# Nanobody variants against a bacterial terminase small subunit

Target, the terminase small subunit: MAQKTITTVPKLRDSLISQLKSMNSDSATFLDLVEDYISFYKIKNELIADIHDRGVSIEWANSATQKGRKKNDSVSELVKVNAQMLKILQQLHIETLEGDDDSDDDFD

Starting nanobody (VHH): QLQLVESGGGLVQAGGSMRLSCAASGSISDYLMGWHRQAPGKQRELVAAILGGATSYDDSVKGRFTISRDNTKNTVYLQMNSLKVEDTAVYYCARHNLRSLFSSYWGQGTQVTVSS

The predicted pose of the binder on its target:
């Protein structure tokens, strides 16, 4: 089933639960994994917002002569969060279907 | 459409090294790029991921595998050192959409076989 771009937690949860029900896989254990996915999704959005605000590289200084740039820690956390989210989808046996931007109802 | 083509797989002795490449037909610079692997009879698992300068590794490969990329060549690499028989799998490159992990592009996979 093709899915629209998911922009809210209720829509994301409903989409995941609907897919589990269609597979007769909506056990308590799998529903707990859905909630774990939702929790990571919220953290992901916070990390994306921080990267947008501060960028992927942040200036630092220990002294006037010890300066440089270092990576924004939110980038490394975002990689880890997305890795965990991908693992959850694989554990749920949920397939990805959005390919080249499934936005049939959201045209500009 | 985006195409991802893996290369560099093959047969290698345990303890050996191998480098995989994933050439993309389009830009990879703003995307989470991942190497996944699937051993016979197992589910596909994420091995390594890279976004910007940040990386993440599965614990089973940490310290042995290094993911890197060259944005000017739209290519992602996986350097695999100290290979074990357990690393035997088909290795897939993927470009993941940060906003929707449902929207990913996958390569065809390249076989890596580690013999004892």
């Amino acid at each position: 089933m093709a899915q629209k771009t998911i922009t809210t937690v209720p829509k994301l949860r409903d989409s995941l639960i609907s897919q589990l029900k269609s597979m007769n896989s909506d056990s308590a254990t799998f529903l707990d994994l859905v909630e774990d996915y939702i929790s990571f999704y919220k953290i992901k959005n916070e990390l994306i917002a921080d990267i947008h605000d501060r960028g992927v590289s942040i200036e630092w200084a220990n002294s006037a002569t010890q300066k440089g740039r270092k990576k924004n820690d939110s980038v490394s956390e975002l990689v880890k969060v997305n890795a965990q989210m991908l693992k959850i989808l694989q554990q749920l046996h949920i397939e990805t279907l959005e390919g080249d931007d499934d936005s049939d109802d959201d045209f500009d | 459409q985006l195409q991802l083509v893996e290369s560099g797989g093959g047969l290698v002795q345990a303890g050996g090294s191998m480098r995989l490449s994933c050439a993309a037909s389009g830009s990879i610079s703003d995307y989470l790029m991942g190497w996944h692997r699937q051993a016979p009879g197992k589910q596909r698992e994420l091995v390594a991921a890279i976004l910007g300068g940040a990386t993440s590794y599965d614990d089973s490969v940490k310290g042995r595998f290094t993911i890197s990329r060259d944005n000017t060549k739209n290519t992602v690499y996986l350097q695999m050192n100290s290979l074990k028989v357990e690393d035997t799998a088909v290795y897939y490159c993927a470009r993941h959409n940060l906003r929707s992990l449902f929207s990913s592009y996958w390569g065809q996979g390249t076989q890596v076989t580690v013999s004892s």

The site centers on a target helix running from V75 to Q91. The nanobody's CDR2 covers one end, its framework reaches the other, and CDR3 extends from the middle toward the target loop around L97, which leads into an acidic tail. All structures and outcomes here are computed, not measured.

Numbering is sequential along each chain, with no antibody scheme, and residues belong to the binder unless marked as the target's. Each step edits the parent, the best design so far.

## The CDR2 edge and CDR3

Step 1 makes L51M and A54Y in CDR2, and the predicted effect is negative. In the parent, L51 rests on target V75, L78 and V79, with A54 against target V75 and S76. The variant has no reliable pose. Tyrosine may crowd the helix, but its effect cannot be separated from the methionine's. Neither edit is kept.

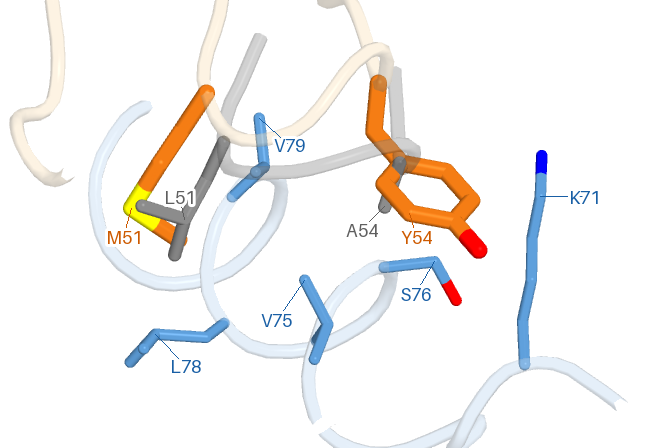
L51M and A54Y near target V75, S76, L78 and V79, with old side chains gray, new ones orange and target residues blue. These views use one predicted model apiece and draw its polar contacts as dashes; the discussion ignores those that don't recur across predictions.

Step 2 tries S100R in CDR3, with a neutral predicted effect. Serine has no steady partner, whereas arginine forms salt bridges with target D100 and D104. Elsewhere, D58 pairs with target K87, while F102 loses target I6 and Y105 loses target D100. The gains and losses may cancel, and the parent stands.

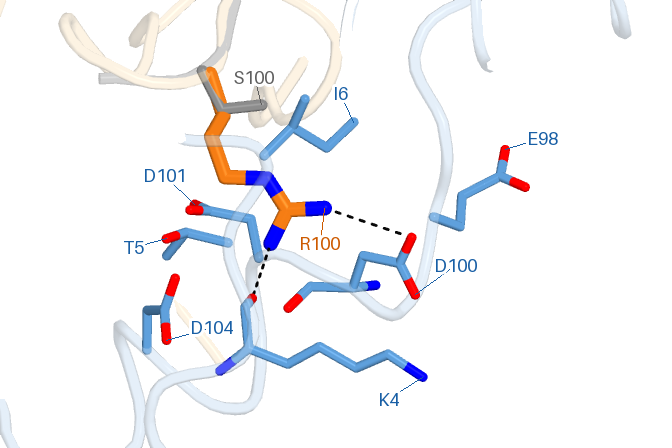
S100R with target I6, D100, D101 and D104.

Step 3 makes F102R in CDR3. The predicted effect is positive, and the variant becomes the parent. Phenylalanine sits among target I6, L12, L16 and L89. Arginine still lies against target L16 and L89, reaches target I94, and hydrogen-bonds to target S15 and Q19. The backbone pairing with target L97 survives. This pocket appears to suit a long hydrocarbon stem ending in a polar group that can donate hydrogen bonds.

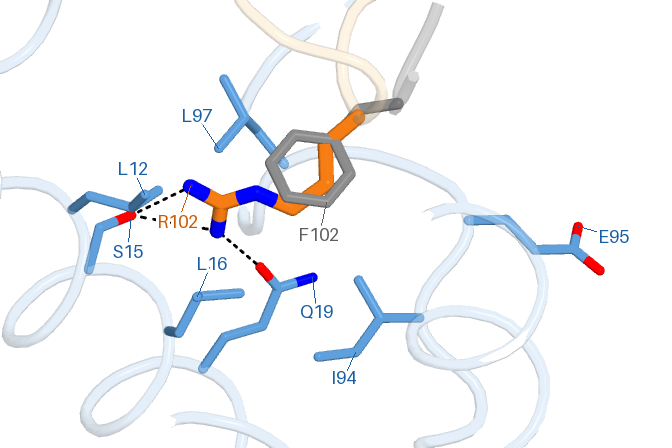
F102R among target L12, S15, L16, Q19, I94 and L97.

## Along the central helix

Step 4 combines S56G in CDR2 with N97Q in CDR3, for a strongly negative predicted effect. S56 touches target V79 in the parent, while N97 has no lasting contact. The variant cannot be placed with confidence and is dropped. Glycine could loosen CDR2, or the longer amide could disturb CDR3.

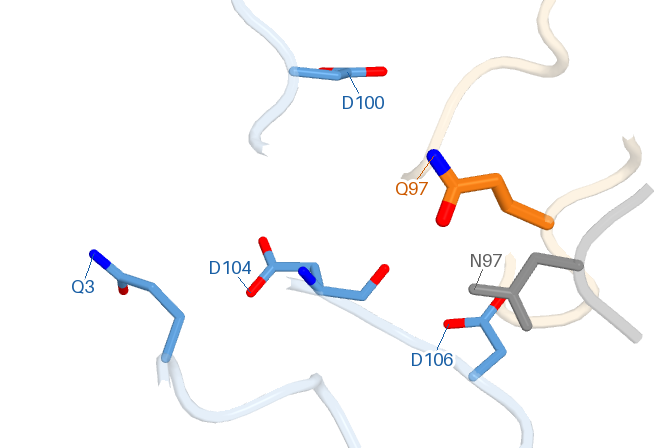
N97Q with target Q3, D100, D104 and D106.

Step 5 puts L32Y into CDR1, and the predicted effect is negligible. Leucine touches target N82. Tyrosine keeps that contact, leans on target V79 and hydrogen-bonds to the backbone of target V79 and A83. The added bonds may only repay the cost of taking a hydroxyl out of water. L32 stays.

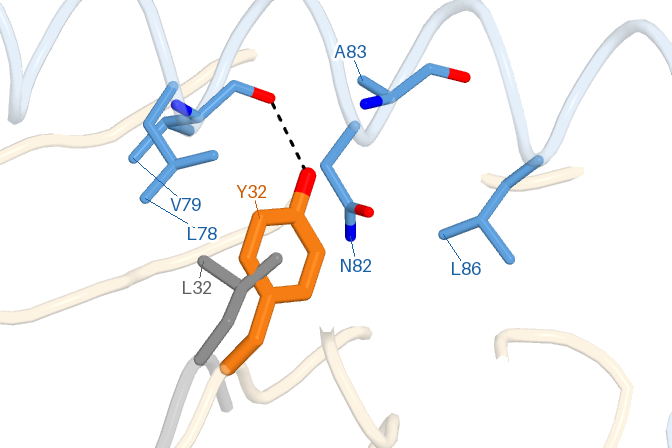
L32Y beside target V79, N82 and A83.

Step 6 pairs A54G in CDR2 with H96Y in CDR3. The predicted effect is strongly negative, so the parent is unchanged. A54 lies against target V75 and S76, and H96 against target L86, but no dependable pose emerges after the edits. Glycine removes a contacting methyl group and frees the backbone, a possible cause that this pair does not isolate.

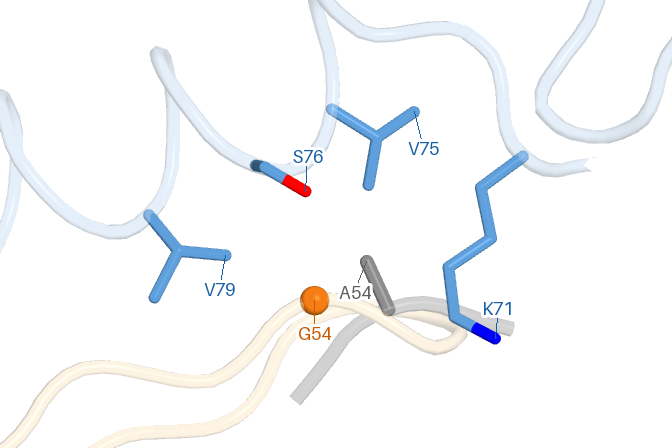
A54G near target K71, V75, S76 and V79.

## CDR3 between the helices and the tail

Step 7 makes R99Y and R102K, with a negative predicted effect, and both are discarded. Position 99 trades a hydrogen bond to the backbone of target K4 for packing against target K4 and I48. K102 retains target I94 and the backbone pairing with target L97, but loses target S15, Q19, L16 and L89. Positive charge alone may be insufficient in this pocket, though R99Y could share the blame.

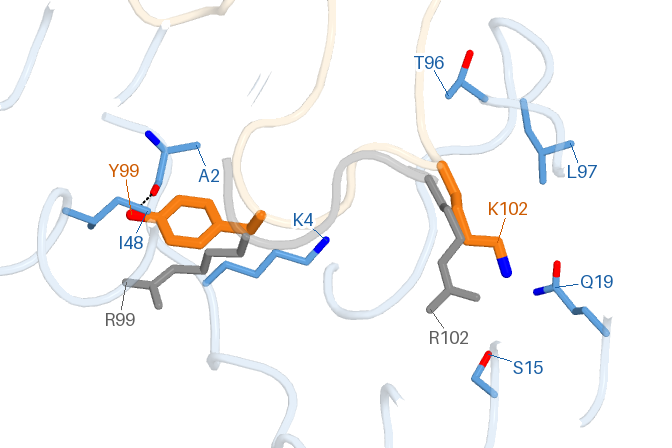
R99Y and R102K with target K4, S15, Q19, I48 and L97.

Step 8 tests H96D alone, and the predicted effect is sharply negative. Histidine rests on target L86, while the aspartate variant has no trustworthy pose. A short, charged carboxylate is probably a poor replacement for a ring beside leucine. The edit is dropped.

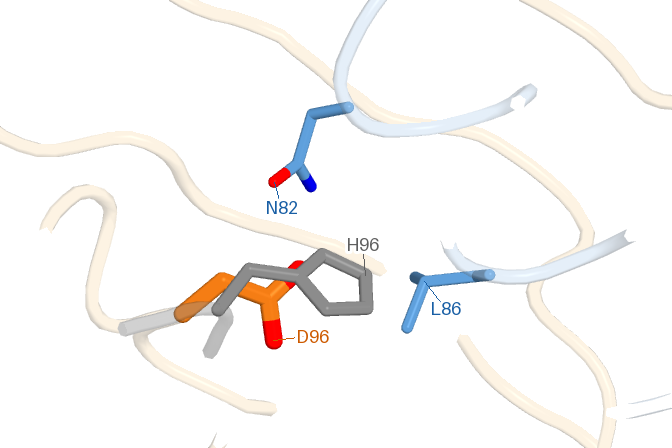
H96D beside target N82 and L86.

Step 9 introduces L101V and Y105R. Their predicted effect is strongly negative, and neither carries forward. L101 fits against target N82, M85 and L86, while Y105 has no steady partner in this parent. The variant's placement is uncertain. The shorter valine may fail to reach the helix, although the arginine cannot be cleared.

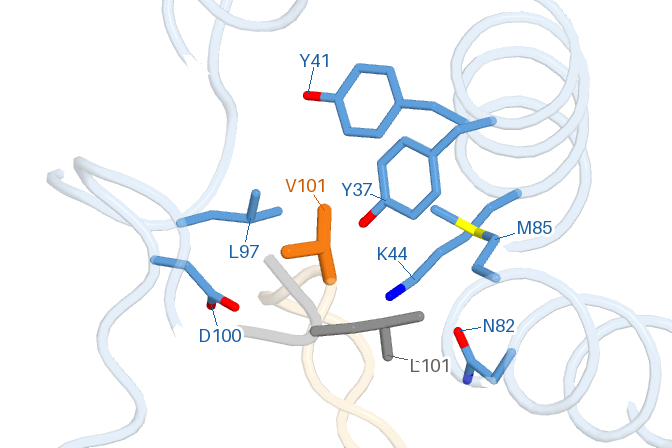
L101V among target Y37, Y41, K44, N82 and M85.

Step 10 makes Y105K, for a neutral predicted effect. Neither side chain holds a stable contact. Elsewhere, L46 gains target L86 and S56 loses target V79. Y105 stays, but the tolerance for a positive charge here hints that L101V is the costlier edit in step 9.

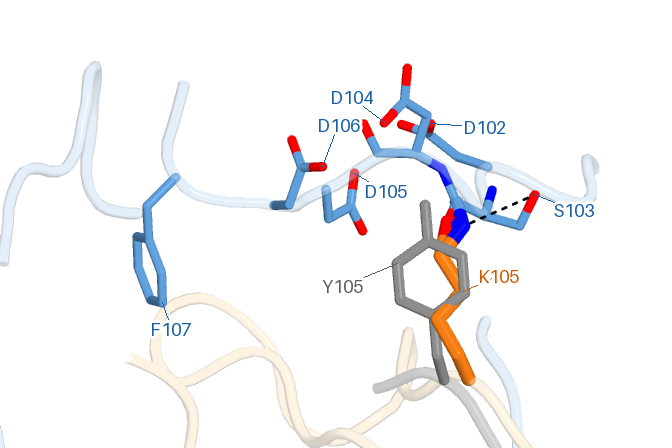
Y105K with the target stretch from D102 to F107.

Step 11 combines H96Y with S103R. The predicted effect is positive, and both edits enter the parent. Tyrosine covers target L86, as histidine does. S103 only grazes target L97 and D100, whereas R103 lies along target G99, D101 and F107 and forms a salt bridge with target D101. Arginine plausibly complements the acidic tail, but neither edit is tested alone. Tyrosine's acceptance here also points toward A54G as the problem in step 6.

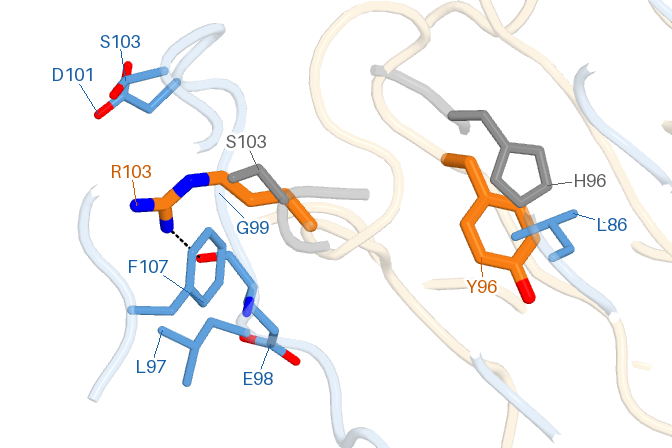
H96Y and S103R with target L86, G99, D101 and F107.

Step 12 makes S56T in CDR2 and R95N in CDR3, giving a strongly negative predicted effect. In the parent, S56 touches target V79 and R95 forms a salt bridge with target D100. The variant yields no reliable pose and is set aside. Asparagine cannot supply that charge pairing, and threonine adds a branch near the helix, so either may contribute.

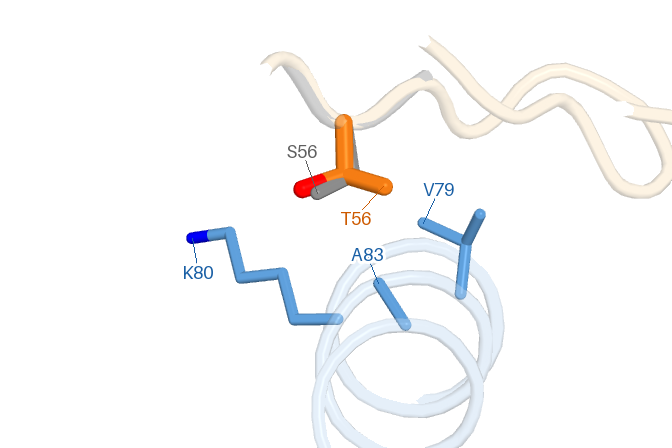
S56T near target V79, K80 and A83, with the variant laid onto the parent's pose.

Step 13 tries R102I, and the predicted effect is negative. Isoleucine keeps target L89 and the backbone pairing with target L97. It gives up arginine's hydrogen bonds to target S15 and Q19, its salt bridge with target D104, and packing against target L16, I94 and F107. As in step 3, reach and a polar tip seem to serve better than hydrophobic bulk alone. R102 stays.

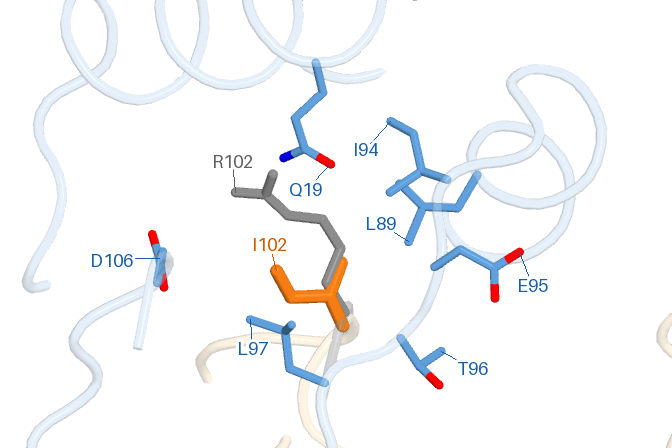
R102I among target Q19, L89, I94 and L97.

Step 14 pairs L101K with Y105F. The predicted effect is strongly negative, and the parent stands. L101 contacts target N82, M85 and L86, while Y105 now lies on target E98 and G99 and hydrogen-bonds to the latter's backbone. The variant cannot be confidently positioned. Charge in a largely nonpolar patch is a likely cost, and losing the tyrosine hydroxyl may add to it.

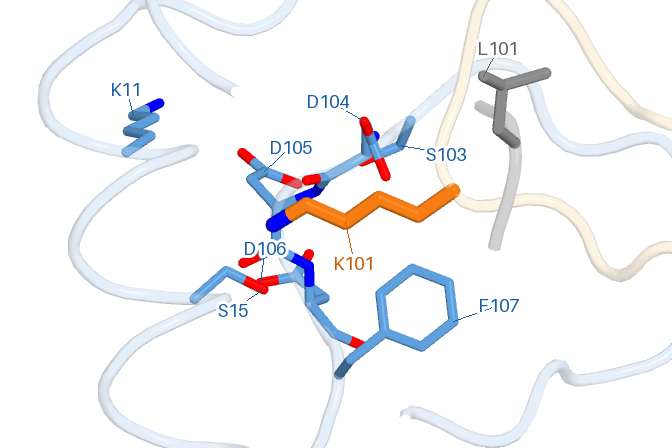
L101K with target K11, S15 and S103 through F107, the variant overlaid on the parent's pose.

## The helix face and the acidic tail

Step 15 brings A49K and L51Y into CDR2, with a strongly negative predicted effect. In the parent, A49 just brushes target V79, and L51 sits on target L78 and V79. No convincing pose remains. Both replacements are larger and more polar, so either may fit this hydrophobic face poorly. Both are dropped.

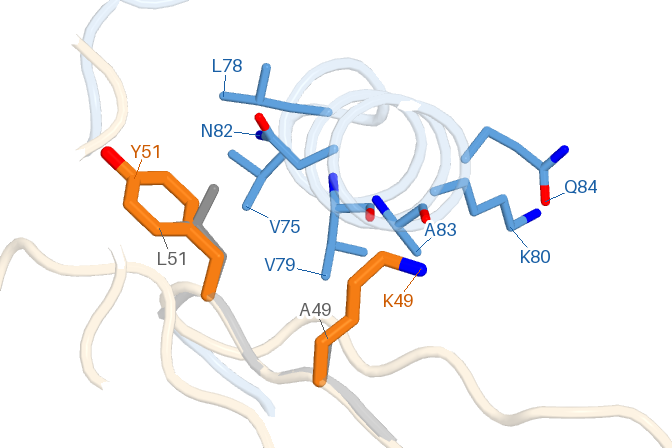
A49K and L51Y near target V75, L78, V79 and A83, superimposed on the parent's pose.

Step 16 makes S100I in CDR3. The predicted effect is sharply negative, and serine is retained. In this parent, S100 hydrogen-bonds to target D104 and the backbone of target S103. The variant has no dependable pose. Arginine is tolerated here in an earlier parent, so the trouble is probably isoleucine's branching or lack of polarity more than its size.

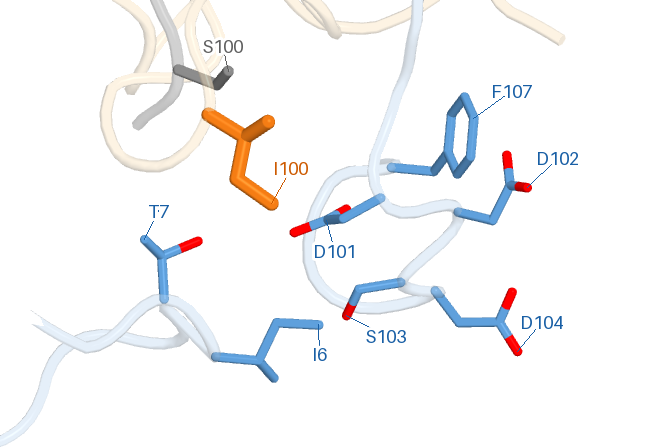
S100I with target I6, D101, S103 and D104.

Step 17 makes S56E in CDR2, and the predicted effect is positive, so the edit is kept. Serine touches only target V79. Glutamate preserves that contact, hydrogen-bonds to target S76 and forms a salt bridge with K71 on a target strand. Its length appears to carry the charge past the hydrophobic patch to polar partners. The pose also shifts, which may contribute: L51 gains target I51 and V56, and A49 settles on target V79, while L32 leaves target N82.

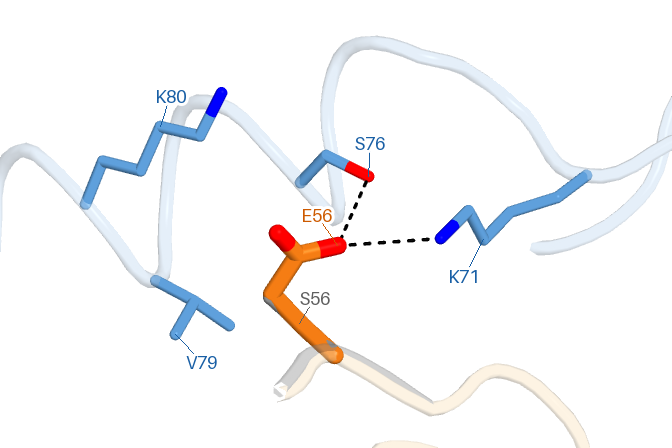
S56E with target K71, S76, V79 and K80, the old binder laid onto the new pose.

## The whole interface

The best design carries S56E, H96Y, F102R and S103R, and their combined predicted effect relative to the start is strongly positive. Its interface is modelled with confidence.

Final nanobody: QLQLVESGGGLVQAGGSMRLSCAASGSISDYLMGWHRQAPGKQRELVAAILGGATEYDDSVKGRFTISRDNTKNTVYLQMNSLKVEDTAVYYCARYNLRSLRRSYWGQGTQVTVSS

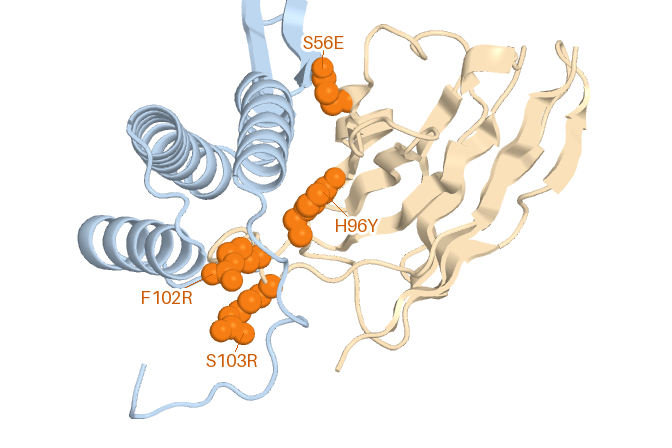
The final complex, with the target pale blue, the binder pale orange and side chains that differ from the start as orange spheres.

The predictions favor a hydrophobic center with polar edges. Small A49 and A54, with L32 and L51, cover the target helix around V75, L78 and V79. Farther along, a ring at 96 and leucine at 101 meet target L86. At one edge, glutamate at 56 reaches target K71 and S76. At the other, arginine at 102 combines packing with a hydrogen bond to target Q19. R103 is favored together with Y96, although in the final pose it holds target L97 and the backbone of target D100 instead of its earlier salt bridge.

The predictions disfavor aspartate at 96, isoleucine at 100 and purely hydrophobic side chains at 102. Paired edits argue, less firmly, against bulky residues at 49 and 54, glycine at 54 or 56, and replacing L51, R95 or L101. Extra contacts alone, as with Y32 or R100, need not improve predicted binding.